Side-chain changes in a minibinder against a DUF5655 protein

A tryptophan on a loop was the most distinctive residue of the target site, with a leucine beside it and a glutamate-rich helix nearby. The target was a DUF5655 domain-containing protein from Bacteroidota, possibly a single domain of it, and the binder was an 83-residue miniprotein. All structures and outcomes reported here were computed by a predictive model, and none was verified experimentally.

Target sequence: MEFFRIIDKQVSQKIIQDKVNPQTLDKFTESMFFLENKNSNFSGATLWGEFLISYNKINGGVRFTLLDCPNALSWTITTGFPPERSKIILHCTINRTQKPQEFIDEIVAFLDEWETGLNSQF

Starting binder sequence: PLRVKIKKPFTLKELSEKLQEEVEKAGYTGSVIILEVTDEDGNEQEVELVLDPNYEPENPIGGSFDERLTRRSRRKILKLLKQ

Co-folded model of the target and the binder:
């Protein structure tokens, strides 16, 4: 299952990688914040509990993944890709094809927060 | 309402376990919990938490946080922990 938001902001992938990281999560969303480093990953407090989270710099920007989530929730913030190569794309995936509306509403609210944060910070 | 005492610092897991323990011990069937929080300086505050009347058995995203709490109550807890 996939979700997309297009943010009408023009920034480089380096700026995304510099500004979006585990320690700055709380500048973009109220749904989570950094707790501590865990080897190459980190733990975060979230509206859904504490998770072990991976952060990776990737081509175009960054990726976060909830590593101990049974739904494999993952999201990227990137630029330089279609359909709007000059804008920021917020992309979110889960490893399920069907979920109750309550679950979808949680994801939508999460992405709304990130979209607001990306618009505010860039 | 069920009153639950906790002292900072605490983790989400510690709070979730404490809430579950107190609900079970009291046999509580209501929907309102008053969390009495003491910070590291001894200052006290109360936080009203509400259990979701349409509770589903699993956390929608699959975390360890007590899923019976409303989204608003979960947000209050996050703000408390961040302070």
């Amino acid at each position: 299952m996939e979700f997309f938001r297009i943010i009408d902001k023009q920034v480089s992938q380096k700026i995304i990688q510099d500004k979006v990281n585990p320690q700055t999560l709380d500048k973009f969303t109220e749904s989570m914040f950094f707790l501590e480093n865990k080897n190459s990953n980190f733990s975060g407090a979230t509206l859904w509990g504490e998770f072990l989270i991976s952060y990776n710099k990737i081509n175009g920007g960054v990726r976060f993944t909830l590593l101990d989530c049974p739904n494999a929730l993952s999201w990227t913030i990137t630029t330089g890709f279609p359909p709007e190569r000059s804008k920021i794309i917020l992309h979110c995936t889960i490893n399920r094809t069907q979920k109750p509306q309550e679950f979808i509403d949680e994801i939508v609210a999460f992405l709304d927060e990130w979209e607001t944060g990306l618009n505010s910070q860039f | 309402p069920l009153r639950v005492k906790i002292k900072k610092p605490f983790t989400l897991k510690e709070l979730s376990e404490k809430l579950q323990e107190e609900v079970e011990k009291a046999g509580y069937t209501g929907s309102v919990i008053i969390l009495e929080v003491t910070d590291e300086d001894g200052n006290e505050q109360e936080v009203e938490l509400v259990l979701d009347p349409n509770y589903e058995p699993e956390n929608p995203i699959g975390g360890s946080f007590d899923e019976r709490l409303t989204r608003r109550s979960r947000r209050k807890i996050l703000k408390l922990l961040k302070q």

In the starting model, a long binder loop carrying I61 and F65 lay against target W48. The binder's second helix placed L78 against target F33, A45, T46 and L47, while its R71, R74, R75 and K82 formed salt bridges with acidic target residues. At each step, a script altered the working design, meaning the best design up to that point, and the variant was compared with it.

Step 1. G63E added an acidic side chain to the binder loop, where the glycine had only grazed target W48 and F51. The variant ranked about level with the working design and was not kept. E63 made marginal contact with target P70. Elsewhere, binder E67 gained packing on W48 while binder S64 lost its backbone hydrogen bond to that residue, so gains and losses along the loop may have offset each other.

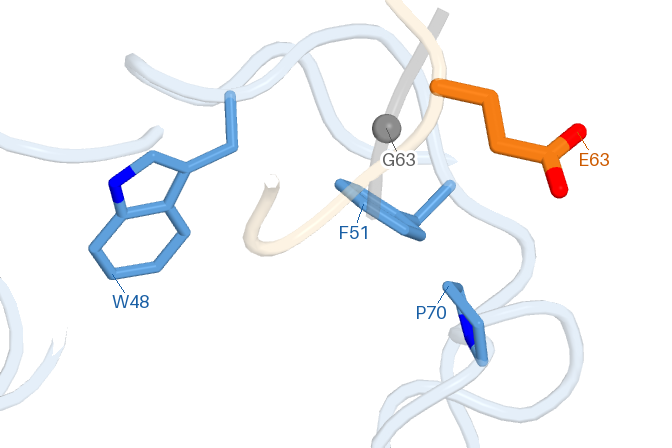
G63E near target W48, F51 and P70, with the old side chain in gray, the new one in orange and target residues in blue. In every panel, a dashed line is a polar contact in that particular model; the text counts only contacts that most of the models share.

Step 2. L81F enlarged a residue near the end of the binder's second helix that had brushed target F33. This design ranked lower and was discarded. The phenylalanine made no more contact with F33 than the leucine had, and binder P60, far off in the loop, lost its packing on target F103. The ring apparently added bulk without adding interface, although the local contacts did not account for the decline.

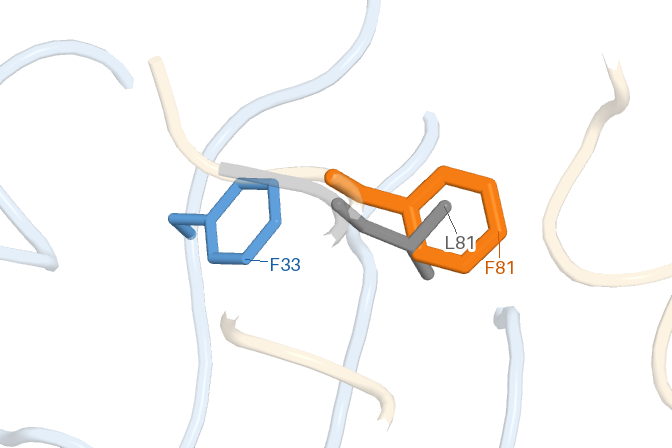
L81F beside target F33.

Step 3. R72E reversed a charge in the second helix, at a position with no stable target contact. The variant outperformed the working design in silico and replaced it. E72 also stayed clear of the target, but binder E67 now packed on target W48, and binder D52 no longer lay near the like charge of target E102. Both shifts had appeared in earlier steps without benefit. One possibility was that glutamate eased repulsion within this arginine-rich helix and so steadied it.

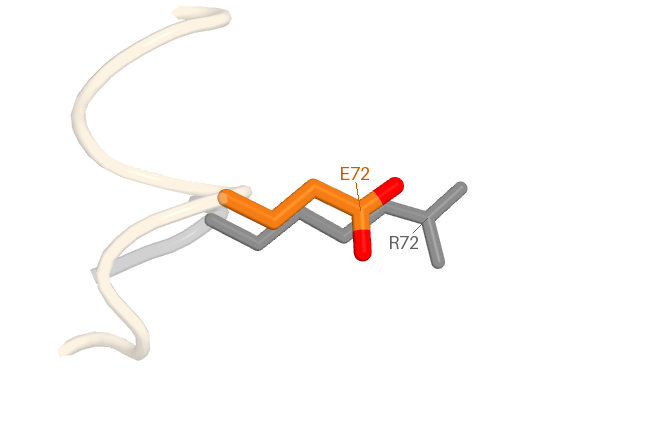
R72E, with no target residue close enough to be drawn.

Step 4. K13R and L78Y were applied together. K13, in the binder's first helix, had been at the edge of contact with target E50, whereas L78 had packed against target S31, F33, A45, T46 and L47. The pair was far inferior by the score and was dropped. R13 formed a salt bridge with E50. Y78 hydrogen-bonded to the backbone of target M32 and packed along E30 to F33, abandoning A45, T46 and L47. The tyrosine may have been too large for the leucine's niche, but the effects of the two changes could not be separated.

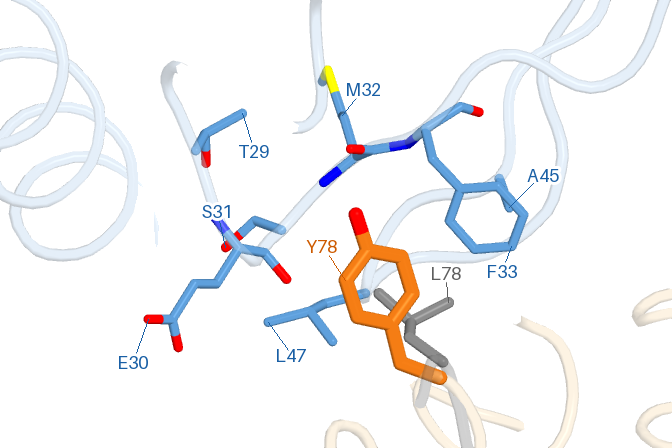
L78Y among target E30, S31, M32, F33, A45 and L47.

Step 5. L78F alone placed an aromatic ring, this time without a hydroxyl, in the same niche between target F33 and L47. The change was predicted to be harmful, and leucine stayed. F78 retained the leucine's partners and also reached target E30. However, binder R71 lost its packing on L47, and binder K82 lost its salt bridge with target D26. These losses on either side suggested that the ring disturbed the seating of the helix, in keeping with a size limit at this position.

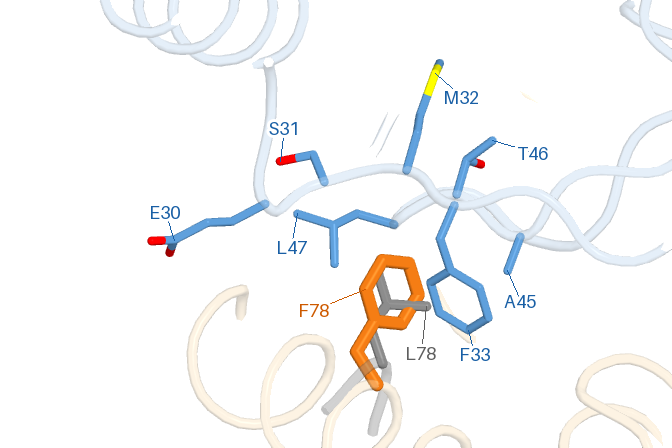
L78F with target E30, S31, F33, A45, T46 and L47.

Step 6. R74N shortened and neutralized a residue of the second helix. The arginine had packed on target L47, hydrogen-bonded to its backbone and formed a salt bridge with target E106. The variant ranked much lower and was set aside. N74 kept only the packing on L47, and binder I61 lost its backbone hydrogen bond to target N71. Asparagine probably lacked both the reach and the charge needed to link the target's loop to its acidic helix.

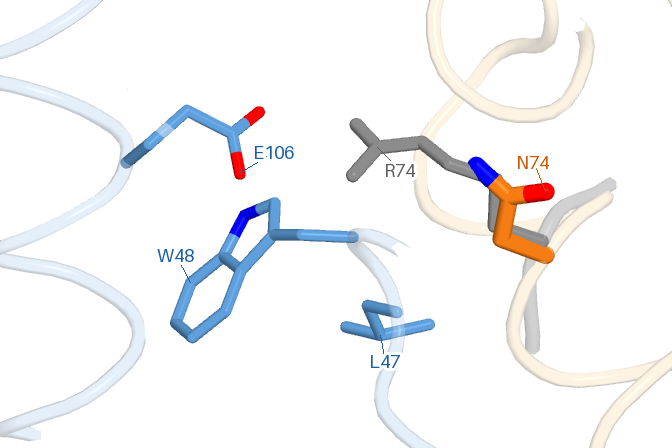
R74N near target L47, W48 and E106.

Step 7. I61A trimmed a binder loop residue that had packed on target W48, F103 and E106 and had hydrogen-bonded through its backbone to target N71. It underperformed in silico, so isoleucine was retained. A61 touched target F51 instead, while binder N59 and P60 took up contact with W48. A methyl group was presumably too small to fill the space between the target's aromatic rings, leaving the loop to settle differently.

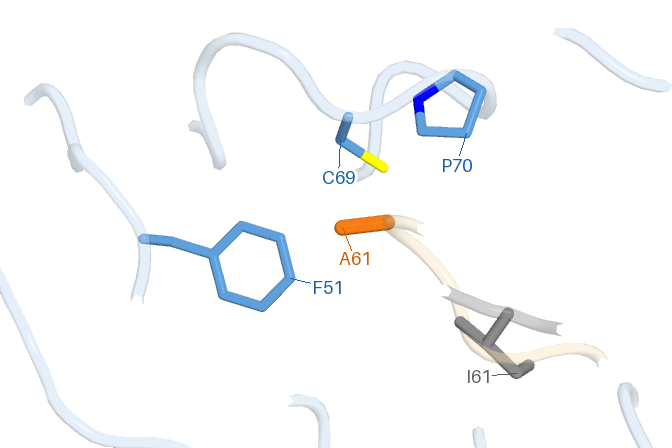
I61A near target F51, C69 and P70, with the old binder laid onto the new pose.

Step 8. E67L and R74Y replaced two charged binder residues at once. E67, in the loop, had rested on target W48, and R74 had linked target L47 and E106. By the score, the result was greatly inferior, and neither change was carried forward. The model could not place the binder with confidence, so no new contacts could be assigned. Tyrosine could not have supplied the salt bridge to E106, but the leucine may also have contributed.

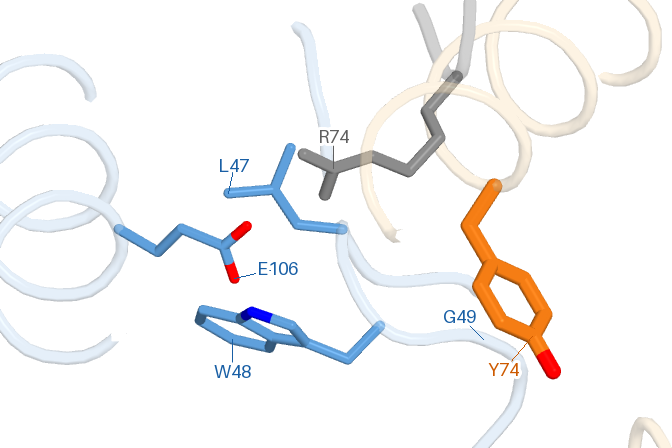
R74Y with target L47, W48, G49 and E106.

Step 9. D66I and T70V made two polar loop residues hydrophobic, neither of which had held a steady contact with the target. The variant ranked higher and became the working design. I66 packed on target L47, W48 and G49, while V70 remained off the interface. Exchanging a carboxylate for a branched hydrocarbon plausibly suited this nonpolar stretch of the target, although neither change was tested alone.

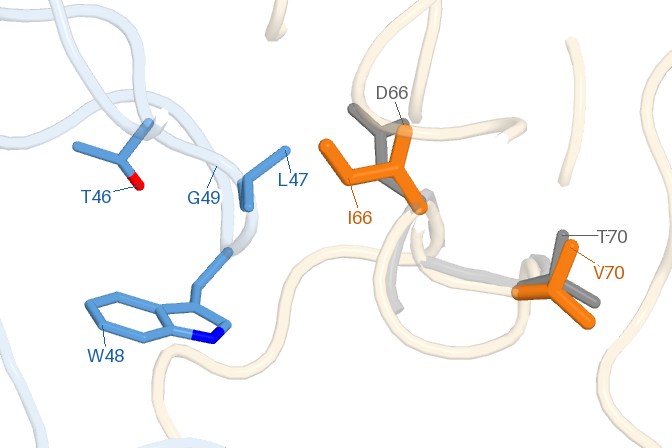
D66I and T70V, with target T46, L47, W48 and G49.

Step 10. R74H put an imidazole in place of the arginine that contacted target L47 and E106. The prediction was that this was very harmful, and it was rejected. No reliable binding pose emerged. Histidine is shorter than arginine and mostly uncharged at neutral pH, so, like asparagine and tyrosine, it probably could not engage the L47 backbone and the E106 carboxylate together.

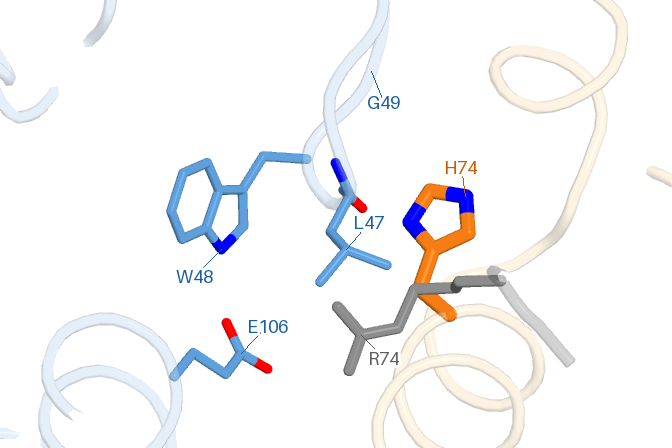
R74H near target L47, W48, G49 and E106.

Step 11. G62S and L81P altered two binder residues with only glancing contacts, G62 with target W48, F51 and P70, and L81 with target F33. The combination underperformed severely in silico and was not retained. The binder's placement became uncertain. Proline could have disrupted the end of the helix, and serine could have prevented a loop conformation that needed glycine, but this step did not distinguish between those explanations.

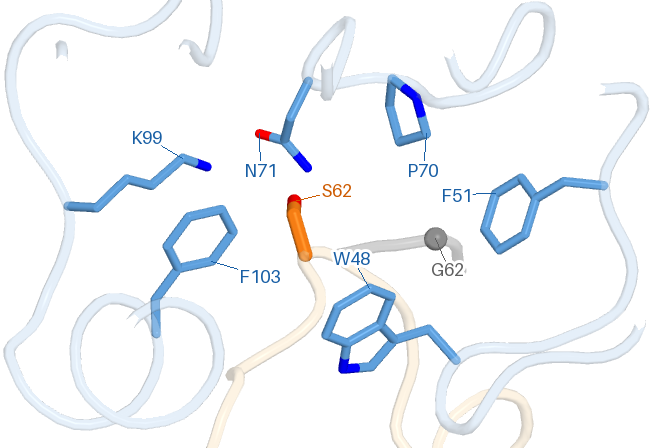
G62S near target W48, F51, P70, N71 and F103, with the variant laid onto the earlier design's pose.

Step 12. R75F substituted an aromatic ring for a second-helix arginine that had formed salt bridges with target E30 and E113. This variant ranked far lower, leaving the working design unchanged. The model again found no dependable arrangement for the complex. A neutral ring facing acidic residues would have forfeited the charge pairing, which likely helped to orient the helix.

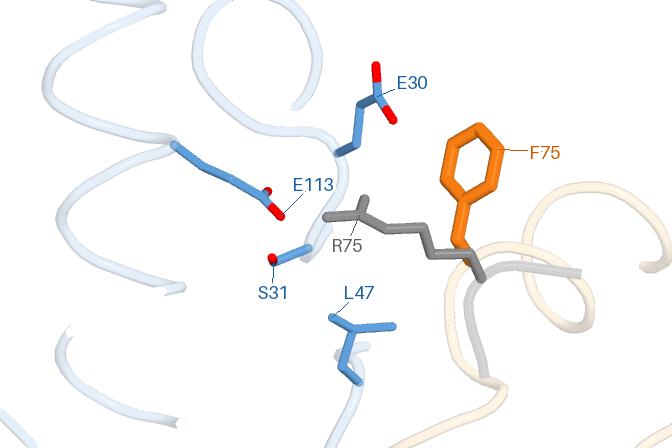
R75F among target E30, S31, L47 and E113, with the variant laid onto the earlier design's pose.

Step 13. P60S removed a proline from the binder loop, at a position that by then hydrogen-bonded through its backbone to target N71. The new design was superior by the score and was adopted. S60 preserved that bond. Binder E58 gained a backbone hydrogen bond to target K99 and packing on P100, while binder N59 exchanged its bond to K99 for packing on target E102. The more flexible backbone may have let the preceding residues lie closer to the target.

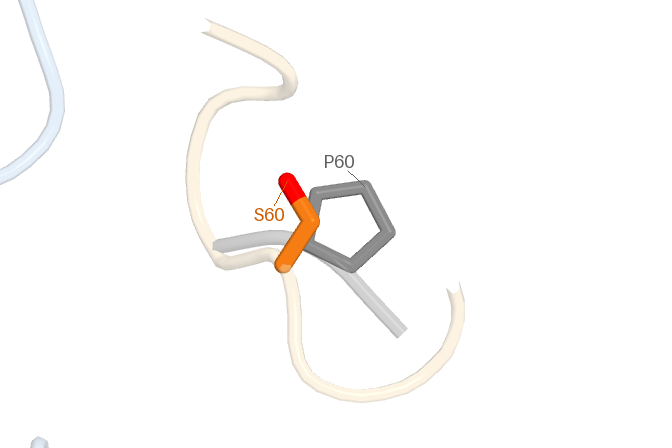
P60S, with no target residue near enough to be shown.

Step 14. I61L moved the branch point of the side chain that packed on target W48, F103, E106 and I107, next to the backbone bond with N71. The change was predicted to be strongly harmful and was discarded. The binder shifted its pose, and L61 instead packed on target E50 and F51, with a backbone hydrogen bond to target K38. Together with the alanine result, this suggested that the position required isoleucine's shape as well as its hydrophobic bulk.

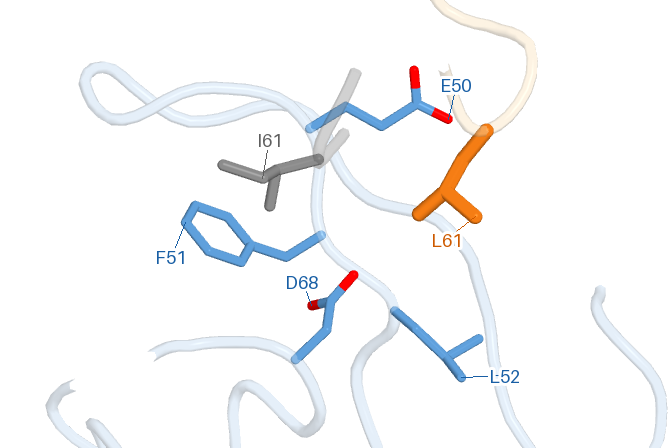
I61L near target E50, F51, L52 and D68, with the old binder laid onto the new pose.

Step 15. E67Q removed the charge, while keeping the size, of the loop glutamate that packed on target W48. The variant was markedly inferior by the score, and glutamate stayed. Q67 packed on target E50 and hydrogen-bonded to its backbone, while binder E58 and S60 lost their backbone bonds to target K99 and N71. The charge may have helped to hold the loop in register, for example by keeping it away from acidic E50. If so, E67L could have shared in the decline at step 8.

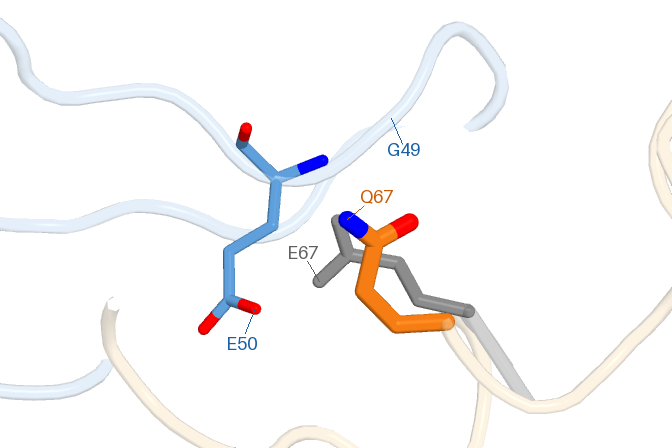
E67Q beside target G49 and E50, with the old binder laid onto the new pose.

Step 16. E58L made a loop position hydrophobic where glutamate had packed on target P100 and formed a backbone hydrogen bond with target K99. It was predicted to be harmless but offered no clear gain, and it was not adopted. L58 reproduced both interactions. This tolerance was reasonable, since a backbone bond needs no particular side chain and either residue could rest against a proline.

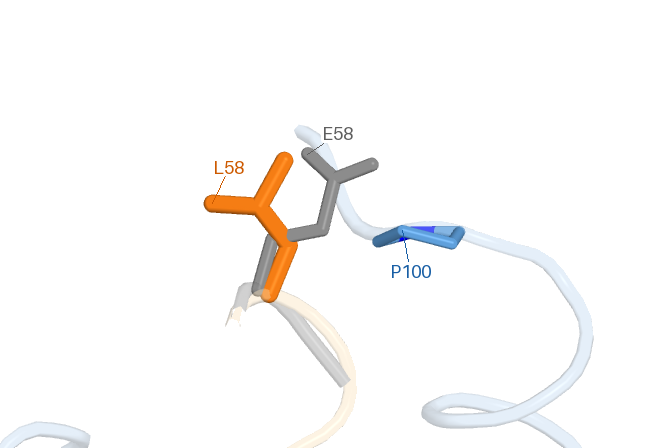
E58L beside target P100.

Step 17. L12I exchanged isomers in the binder's first helix, where leucine had packed on target A45, G49 and E50. The ranking was essentially unchanged, and the working design stood. I12 kept A45 and G49 but not E50. Binder R71 gained contacts with target S31, L47 and E113, while binder R75 lost its packing on L47. This position appeared less sensitive to side-chain shape than position 61.

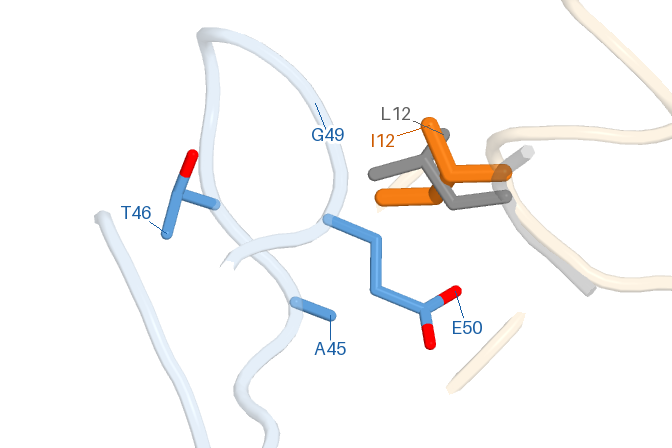
L12I with target A45, T46, G49 and E50.

Step 18. V23Y introduced a large aromatic residue into the first helix, at a position with no persistent target contact. The variant performed about equally in silico and was not carried forward. Y23 likewise stayed away from the target, which probably explained the lack of effect.

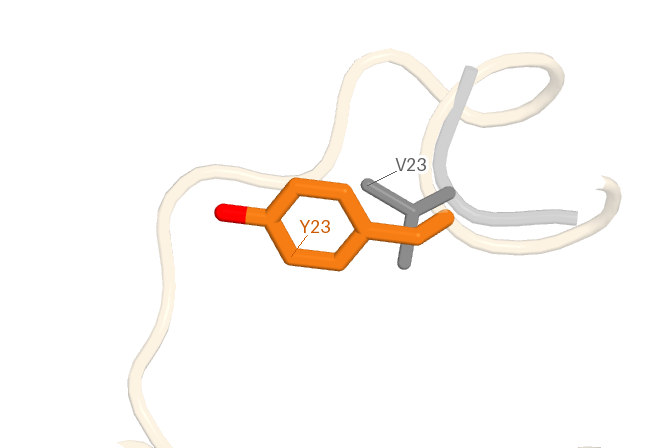
V23Y, with no target residue within drawing range.

The best design overall was the one from step 13, which carried P60S, D66I, T70V and R72E. It ranked far higher than the starting design, and its interface was predicted with confidence.

Final binder sequence: PLRVKIKKPFTLKELSEKLQEEVEKAGYTGSVIILEVTDEDGNEQEVELVLDPNYEPENSIGGSFIERLVRESRRKILKLLKQ

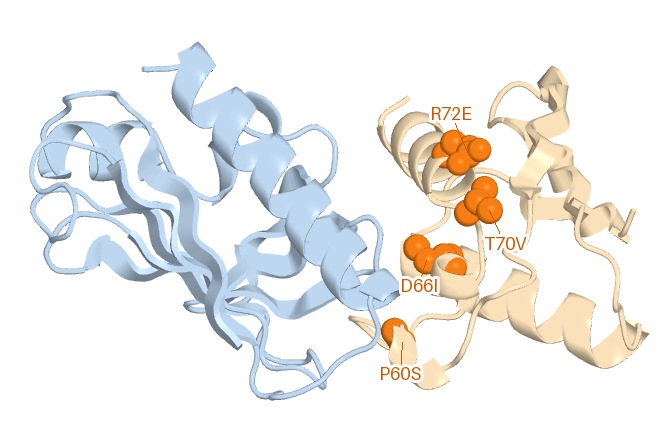
The final complex, with the target in pale blue, the binder in pale orange and the side chains that differ from the start as orange spheres.

The predictions favored a binder that engaged the target's L47 and W48 loop with both a loop and a helix. In the binder loop, they favored isoleucine at 61 against target W48, F103 and I107, and glutamate at 67 against W48. Isoleucine at 66, introduced together with valine at 70, added nonpolar packing there. Serine was preferred to proline at 60, in a stretch whose backbone hydrogen-bonded to target K99 and N71.

On the helix, the predictions favored arginine at 74 for the target's L47 backbone and E106, arginine at 75 for target E113, and leucine at 78 between target F33 and L47. Binder R71 and K82 supplied further salt bridges to target E106 and D26, although neither was varied, and glutamate was preferred at the non-contacting position 72. Positions 12, 23, 58 and 63 tolerated the substitutions tried. The changes to avoid, according to the model, were loss of the arginine at 74 or 75, loss of the charge at 67, a smaller or differently branched side chain at 61, and an aromatic ring at 78 or 81.